Mutational analysis of a minibinder against tRNA-specific adenosine deaminase 2

The target was an arthropod tRNA-specific adenosine deaminase 2, with the sequence: MADDVWMEKAFQLAQEALAAGEVPVGCVFLHAGEILATGRNTVNETHNATRHAEMECVDDVVRKCKRSNHSWSEVFKEVEVFVTCEPCIMCAQLLMNIQVKRIVYGCGNDRFGGCGSVINVFEFGTYLPVIQGGMRKEEAVKLLKQFYDGENPNAPNPKLKNPKK

The starting design was an 88-residue minibinder: MKEEIKKIYKEFKKEIKDLSIKEAIKYFKKNIGKYDGQEILVAFMFLYKEYAEGLKEENEELAEKTRELLEEINEKNPDKAKEFFNAY

Structure prediction before any mutation:
Amino acid sequence: MADDVWMEKAFQLAQEALAAGEVPVGCVFLHAGEILATGRNTVNETHNATRHAEMECVDDVVRKCKRSNHSWSEVFKEVEVFVTCEPCIMCAQLLMNIQVKRIVYGCGNDRFGGCGSVINVFEFGTYLPVIQGGMRKEEAVKLLKQFYDGENPNAPNPKLKNPKK
Amino acid sequence: MKEEIKKIYKEFKKEIKDLSIKEAIKYFKKNIGKYDGQEILVAFMFLYKEYAEGLKEENEELAEKTRELLEEINEKNPDKAKEFFNAY
């Protein structure tokens, strides 16, 4: 199916993030049936905790629209987002406000998820994209476990199986 | 946790509701050093809201200033900011 093609690309970007020592999250922005932007986590590479996959995609759209002298605000309204993990609160707020058409994500984000896991930021606004989670969820979780349970020097120490508080 | 974040959200919204965008950014810049991790998370949520409004209105100056502030806060408070991004 067409969604599988776009999510597969997002997973390829997540694999690239893993190989680079980053939390393995990948994202594509789809516009008019084509990939307009791609991104992956670059938090450790940039020493900047705000550089999530979704933010990389937003920057890429703006940059491309500047070069082609197109309105990125109108382009965002037609964007469909494919991302391997639920957008965090910050990214969910950003995506709502630029009015993306649709968000498809893989696994939930228990610590920072803004699409329902921690809070649902869309309850605080007047715009609601189509939101669909759980696409290839087990694959997304497996990638995260490889980062957090592996010998990656940039991985934080807490593990998902630690005692609950 | 959901309830605490919702409470912080409502408090910050009340504090900034009558402020201009530039004043709201200044408000968060002034107070960010005092915030705990959940307060920082919600503050970044509002700052990204302002950033998104800049992008939506194609106001490059507002979007750039907001992004610069987010980067400045992140650089000055790396342990606090990184704490809530460690999961993704």

The binder's third helix lay across a largely hydrophobic surface formed by target Met55, Ile89, Met90, Leu94 and Ile98. Its first helix reached target Val118, Ile119 and Phe124, the following side of the interface engaged target Ser71 to Ser73 through binder Glu58, and its tail placed Tyr88 among target Val23, Val25 and Cys85. All structures and binding outcomes described here were computed rather than measured. Each mutant was made from, and compared with, the best design so far, termed the incumbent.

1. Ala87Tyr likely made the binder neither tighter nor looser than the starting design. The tyrosine stayed against target Arg111 and Phe112 in the tail, exchanging a backbone hydrogen bond to target Tyr148 for a hydrogen bond to Arg111. It was not retained.

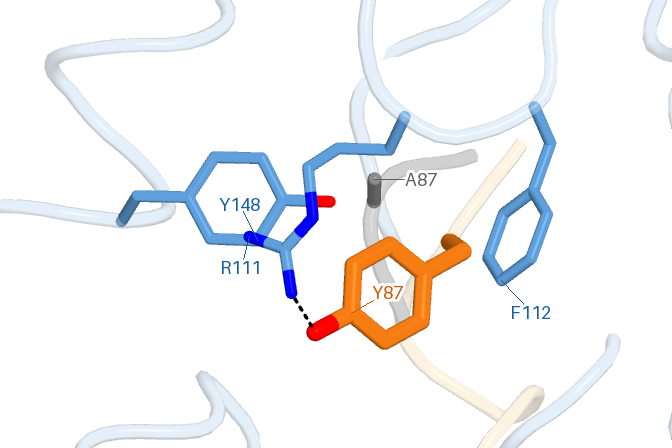
Ala87Tyr beside target Arg111, Phe112 and Tyr148, with the old side chain gray, the new one orange and target residues blue. Throughout, dashed lines are the polar contacts of just the one model drawn; the text follows the consensus of the predictions, so the two can differ.

2. For the binder carrying Leu55Glu/Phe85Trp, predicted association was disfavored relative to the incumbent. Leu55, in helix 3, had touched target Ile98 and made a backbone hydrogen bond to target Trp72, whereas glutamate found no stable partner. Trp85 left target Met90 for Val43, His47 and Asn44, and the pose shifted. Placing charge near a hydrophobic patch may have been costly, but neither mutation was isolated.

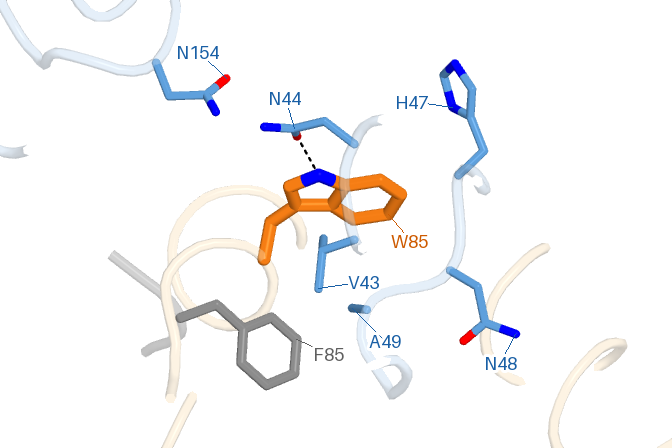
Phe85Trp near target Val43, Asn44, His47 and Ala49, with the old binder superposed on the new pose.

3. Once Leu41Arg/Ala52Ser was in the sequence, predicted affinity was essentially unchanged, and the incumbent stood. In helix 3, Arg41 traded leucine's contact with target Ile89 for Phe112 and a hydrogen bond to the Arg111 backbone. Ser52, scarcely larger than alanine, remained against target Leu94 and Asn97 and added a hydrogen bond to the latter.

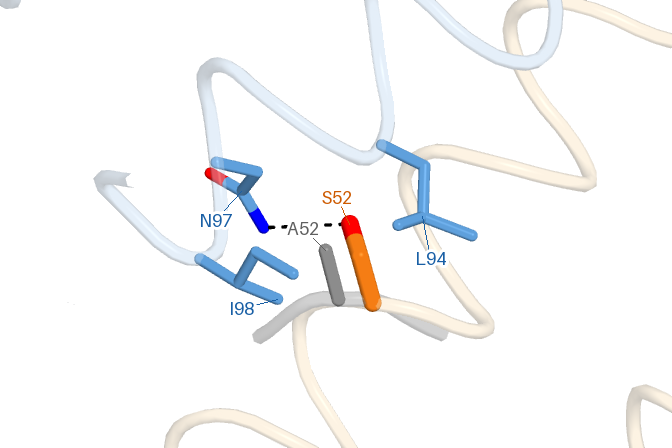
Ala52Ser beside target Leu94, Asn97 and Ile98.

4. Ala52Leu was predicted to reduce affinity greatly. The leucine met target Val58 instead of Leu94 and Asn97, and the pose shifted, separating binder Leu41 from target Ile89 and binder Lys49 from target Gln93. The space occupied by alanine was probably too shallow for leucine.

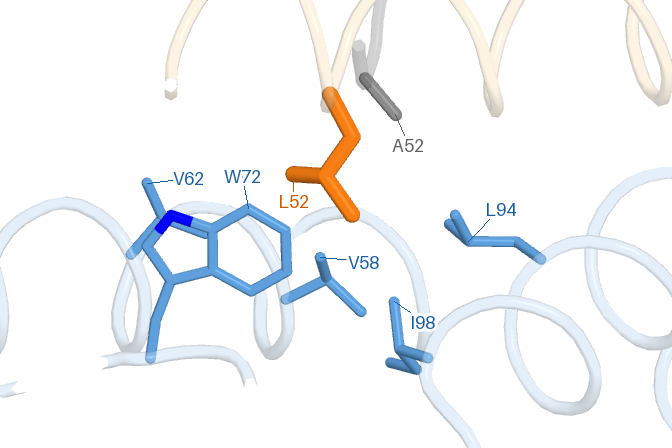
Ala52Leu among target Val58, Leu94 and Ile98, with the old binder superposed on the new pose.

5. Leu55Tyr likely made the binder looser than the incumbent. Tyrosine kept neither of leucine's interactions with target Trp72 and Ile98, and nearby binder Glu58 lost part of its hold on target Ser71 and Trp72. The rigid ring apparently fitted this site poorly.

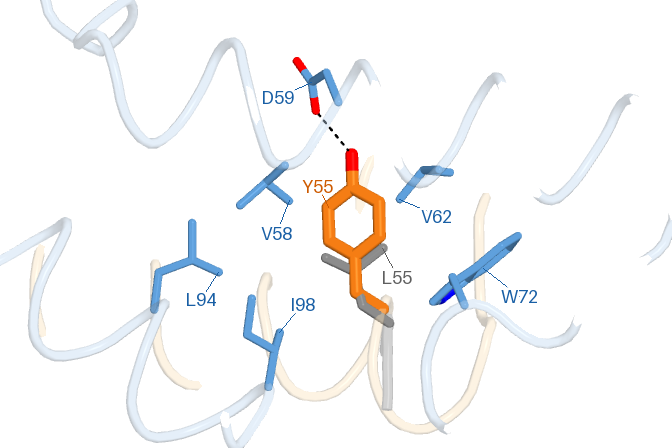
Leu55Tyr near target Val62, Trp72 and Ile98.

6. For the binder carrying Ala52Gln, predicted association was strongly disfavored. No reliable pose emerged, so its contacts could not be assessed. A long polar side chain plausibly could not fit where alanine had met target Leu94 and Asn97.

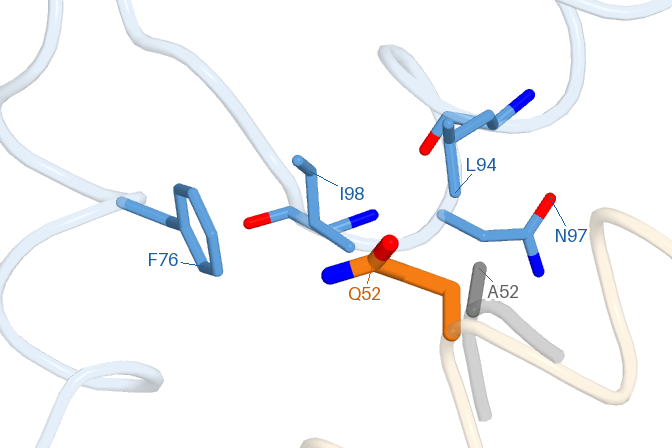
Ala52Gln near target Leu94 and Asn97, with the mutant superposed on the earlier pose.

7. With Tyr48Asn in the sequence, predicted affinity was about the same, and the incumbent was kept. This helix 3 tyrosine had covered target Met55, Met90 and Leu94. Asparagine retained only Met90 but hydrogen-bonded to its backbone, which may have offset the lost nonpolar contact.

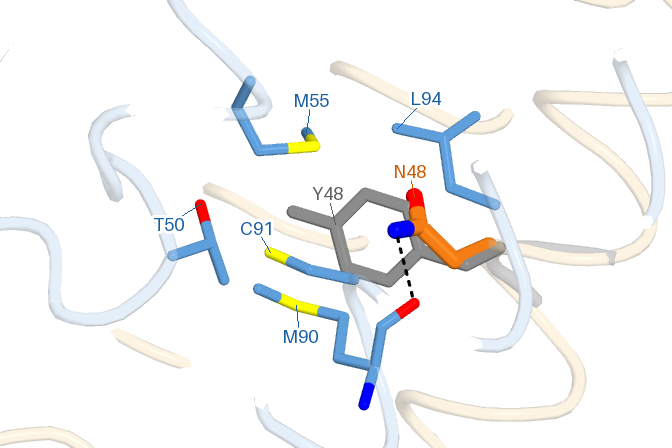
Tyr48Asn beside target Met55, Met90 and Leu94.

8. Tyr48Phe/Tyr88Phe was predicted to preserve affinity and was not adopted. Phe48 kept target Met90 and Leu94 while exchanging Met55 for Thr50. Phe88 occupied the same pocket as tyrosine, including target Val23, Val25, Cys85 and Tyr148, although its backbone hydrogen bond to target Asn109 lapsed. Neither hydroxyl appeared essential.

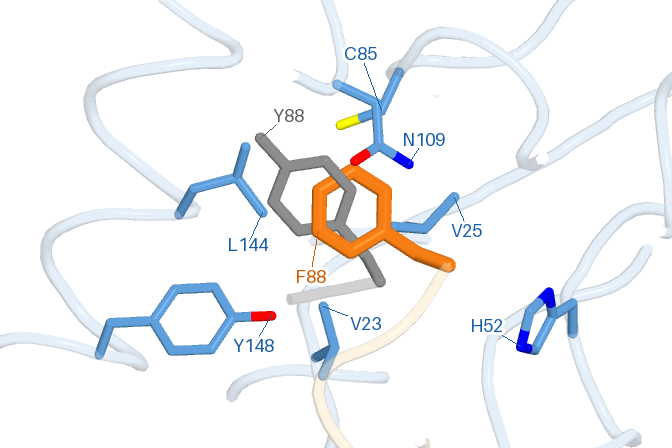
Tyr88Phe among target Val23, Val25, Cys85, Asn109 and Tyr148.

9. Leu55Ile/Phe84Val likely made the binder looser. Ile55 touched target Val62 and Trp72 rather than Ile98 and lacked the backbone hydrogen bond, while binder Glu58 released target Ser73. In helix 5, Val84 lost phenylalanine's contact with target Phe112. Either altered branching or the missing ring could have been responsible.

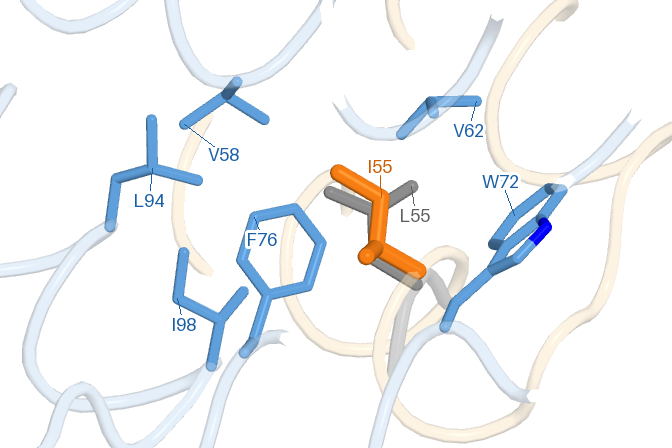
Leu55Ile near target Val62, Trp72 and Ile98.

10. For the binder carrying Tyr48Phe/Leu55Phe, predicted association was less favorable than for the incumbent. Phe48 kept tyrosine's partners and added target Thr50. Phe55 preserved the backbone bond to target Trp72 but left Ile98 for Val58, Val62 and Trp72. Because Phe48 had been tolerated in mutant 8, Phe55 was the likelier cause, despite its broader contact.

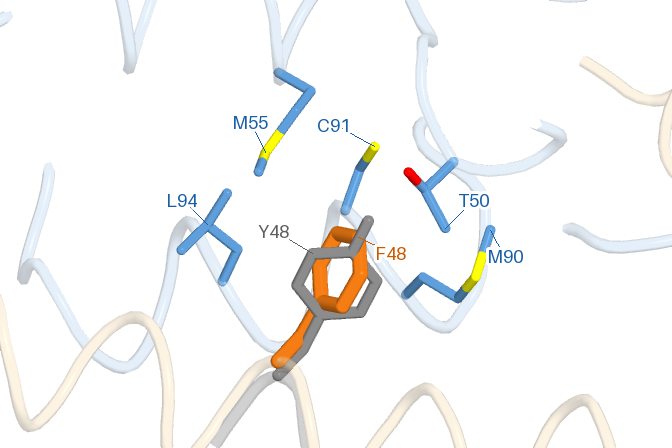
Tyr48Phe beside target Thr50, Met55, Met90 and Leu94.

11. Once Tyr51His/Tyr88Leu was introduced, predicted affinity was much lower. His51, in helix 3, retained target Met55 but lost Leu94 and the hydrogen bond to Asp59. Leu88 kept target Leu144 and Tyr148 and formed new backbone bonds, but no longer reached Val23, Val25 or Cys85. Both sites may have needed a large ring, although their contributions were not separated.

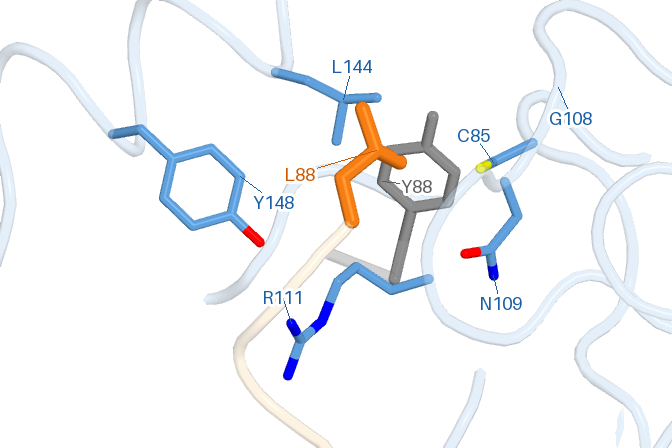
Tyr88Leu near target Cys85, Arg111, Leu144 and Tyr148, with the old binder superposed on the new pose.

12. Ala52Met was predicted to reduce affinity sharply, and the complex could not be modelled with confidence. Even a flexible, nonpolar side chain thus seemed unsuited to the site against target Leu94 and Asn97, implicating size rather than polarity.

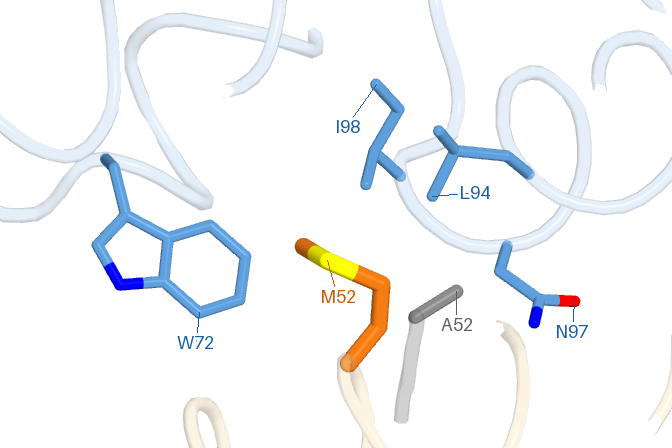
Ala52Met near target Trp72, Leu94, Asn97 and Ile98.

13. Met45Trp likely made the binder tighter, and this mutant became the incumbent. Methionine had reached from helix 3 to target Ile89, Gln93 and Val121. Tryptophan kept these, extended to target Ile119 and Phe124, and hydrogen-bonded to Gln93. The indole probably suited a broad hydrophobic hollow with a polar rim, outweighing the lost bond between binder Glu53 and target Asn97.

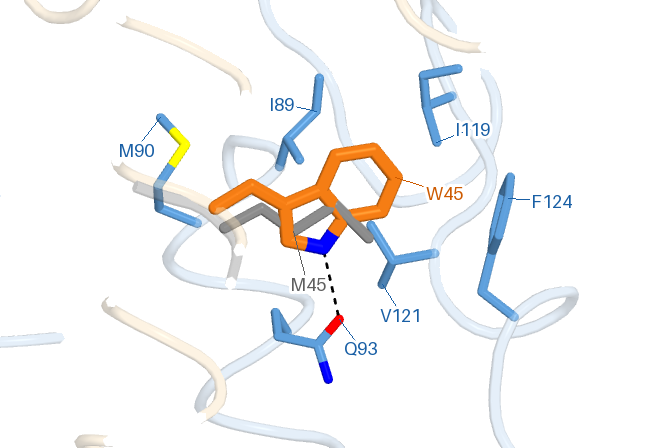
Met45Trp among target Ile89, Gln93, Ile119, Val121 and Phe124.

14. For the binder carrying Ala52Val/Glu60Trp, predicted association was strongly disfavored relative to the new incumbent. Val52 lost alanine's packing, making only a backbone hydrogen bond to target Asn97. In helix 4, Trp60 lay against target Val62, Lys66 and Trp72 but forfeited glutamate's salt bridge to Lys66. Binder helix 1 also lost contacts with target Ile119 and Phe124. Crowding at position 52 and loss of the charge pair could both have contributed.

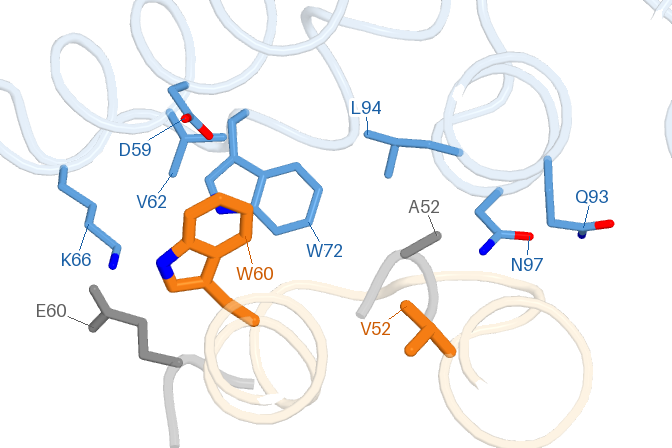
Ala52Val/Glu60Trp near target Val62, Lys66, Trp72, Leu94 and Asn97.

15. With Leu55Gln in the sequence, predicted affinity was far lower, and no dependable pose was obtained. An amide was presumably a poor substitute for leucine beside target Ile98. Given the earlier substitutions, this site appeared to select for shape as well as hydrophobicity.

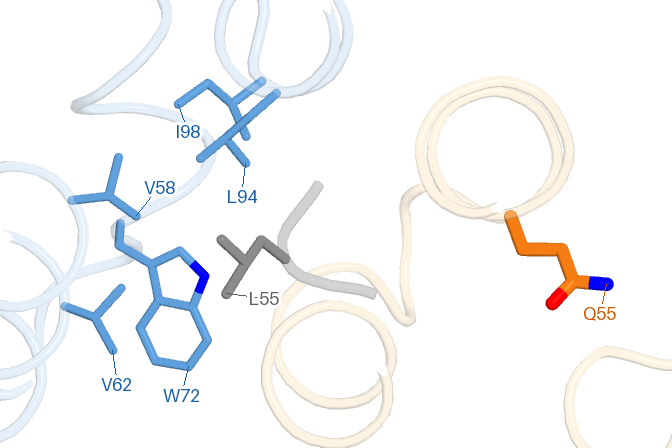
Ala-free view aside, Leu55Gln is shown near target Trp72 and Ile98, with the mutant superposed on the earlier pose.

16. Ala81Thr/Asn86Pro was predicted to enhance affinity, and the pair was carried forward with Trp45. Thr81, in helix 5, only grazed target Ala49, as alanine had. Asn86 had rested against target Val43, whereas proline lightly brushed target Val23, Val43, His52 and Phe112. These contacts did not explain the gain. Proline may have stiffened the tail, but neither mutation was tested alone.

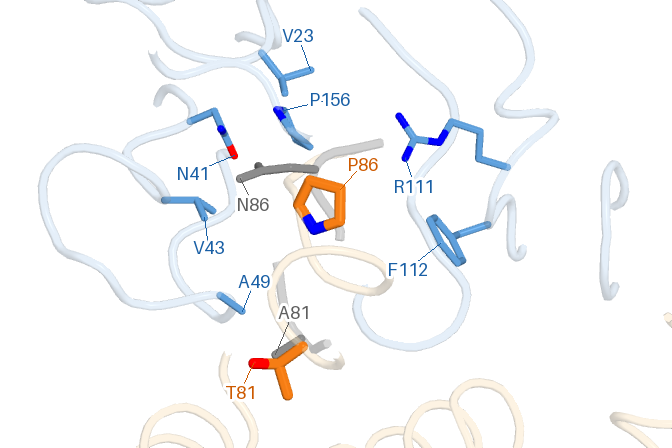
Ala81Thr/Asn86Pro near target Val23, Val43, Ala49 and Phe112.

17. Lys30Asn/Leu70Met likely left the binder neither tighter nor looser and was not retained. Position 30, in helix 2, made no lasting target contact with either residue. Met70, in helix 4, met target Thr50 more fully than leucine had, while binder Phe84 lost target Phe112.

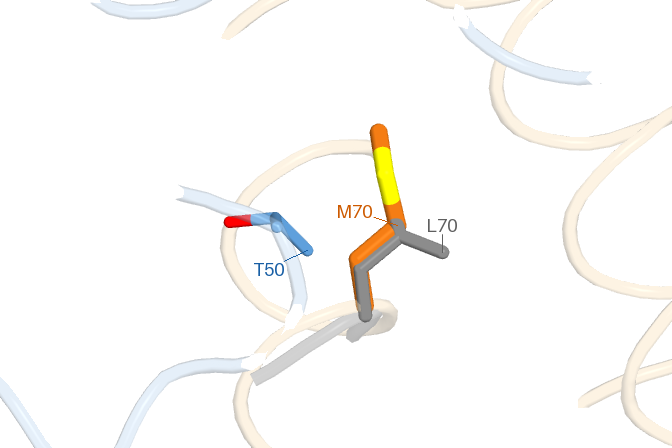
Leu70Met beside target Thr50.

18. For the binder carrying Glu71Leu/Phe85Leu, predicted association was on par with the incumbent, which remained in place. Leu71, in helix 4, gave up a hydrogen bond to target Asn48. Leu85 kept target Ala49 but lost Met90, and binder Pro86 moved against target Cys88 and Met90, perhaps compensating.

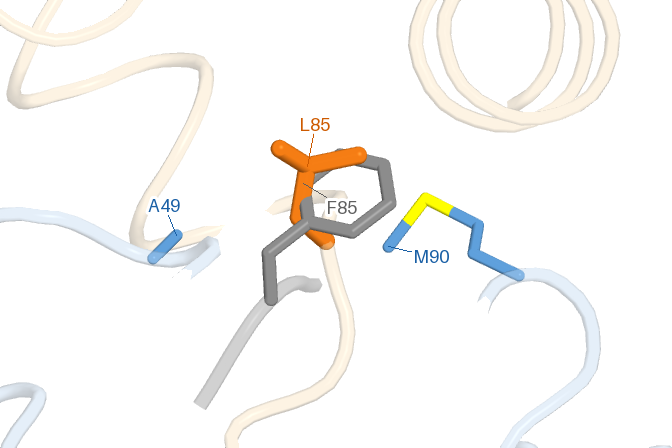
Phe85Leu beside target Ala49 and Met90.

The best design overall carried Met45Trp/Ala81Thr/Asn86Pro. It was predicted to bind far better than the starting design, with a confidently modelled interface, and its sequence was: MKEEIKKIYKEFKKEIKDLSIKEAIKYFKKNIGKYDGQEILVAFWFLYKEYAEGLKEENEELAEKTRELLEEINEKNPDKTKEFFPAY

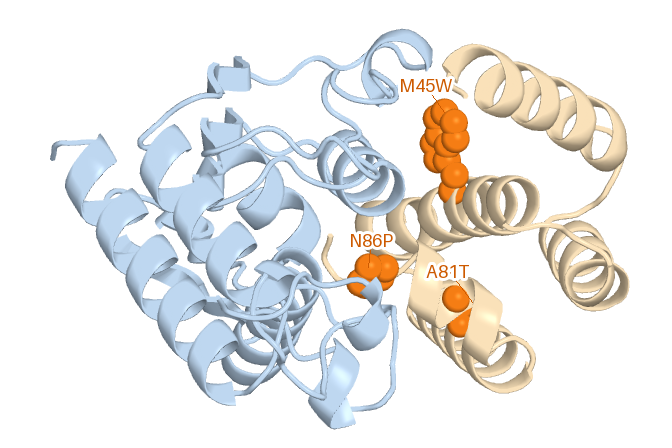
The final complex, with the target pale blue, the binder pale orange and side chains that differ from the start as orange spheres.

Taken together, the predictions favored a binder whose third helix closely matched the target's hydrophobic surface. They favored tryptophan at binder position 45, spanning target Ile89, Ile119, Val121 and Phe124 and bonding to Gln93. At position 52, against target Leu94 and Asn97, they favored alanine or serine and disfavored every larger residue tried. At position 55, beside target Trp72 and Ile98, every mutant lacking leucine fared worse, whether the replacement was polar, aromatic or differently branched.

With less certainty, since these positions changed only in pairs, the predictions favored keeping Tyr51, an aromatic ring at position 88 and the salt bridge from Glu60 to target Lys66, and including Thr81 with Pro86. Binder positions 41, 48, 70, 71, 85 and 87 tolerated substitution without predicted gain. The main things to avoid were bulk at position 52 and replacement of Leu55.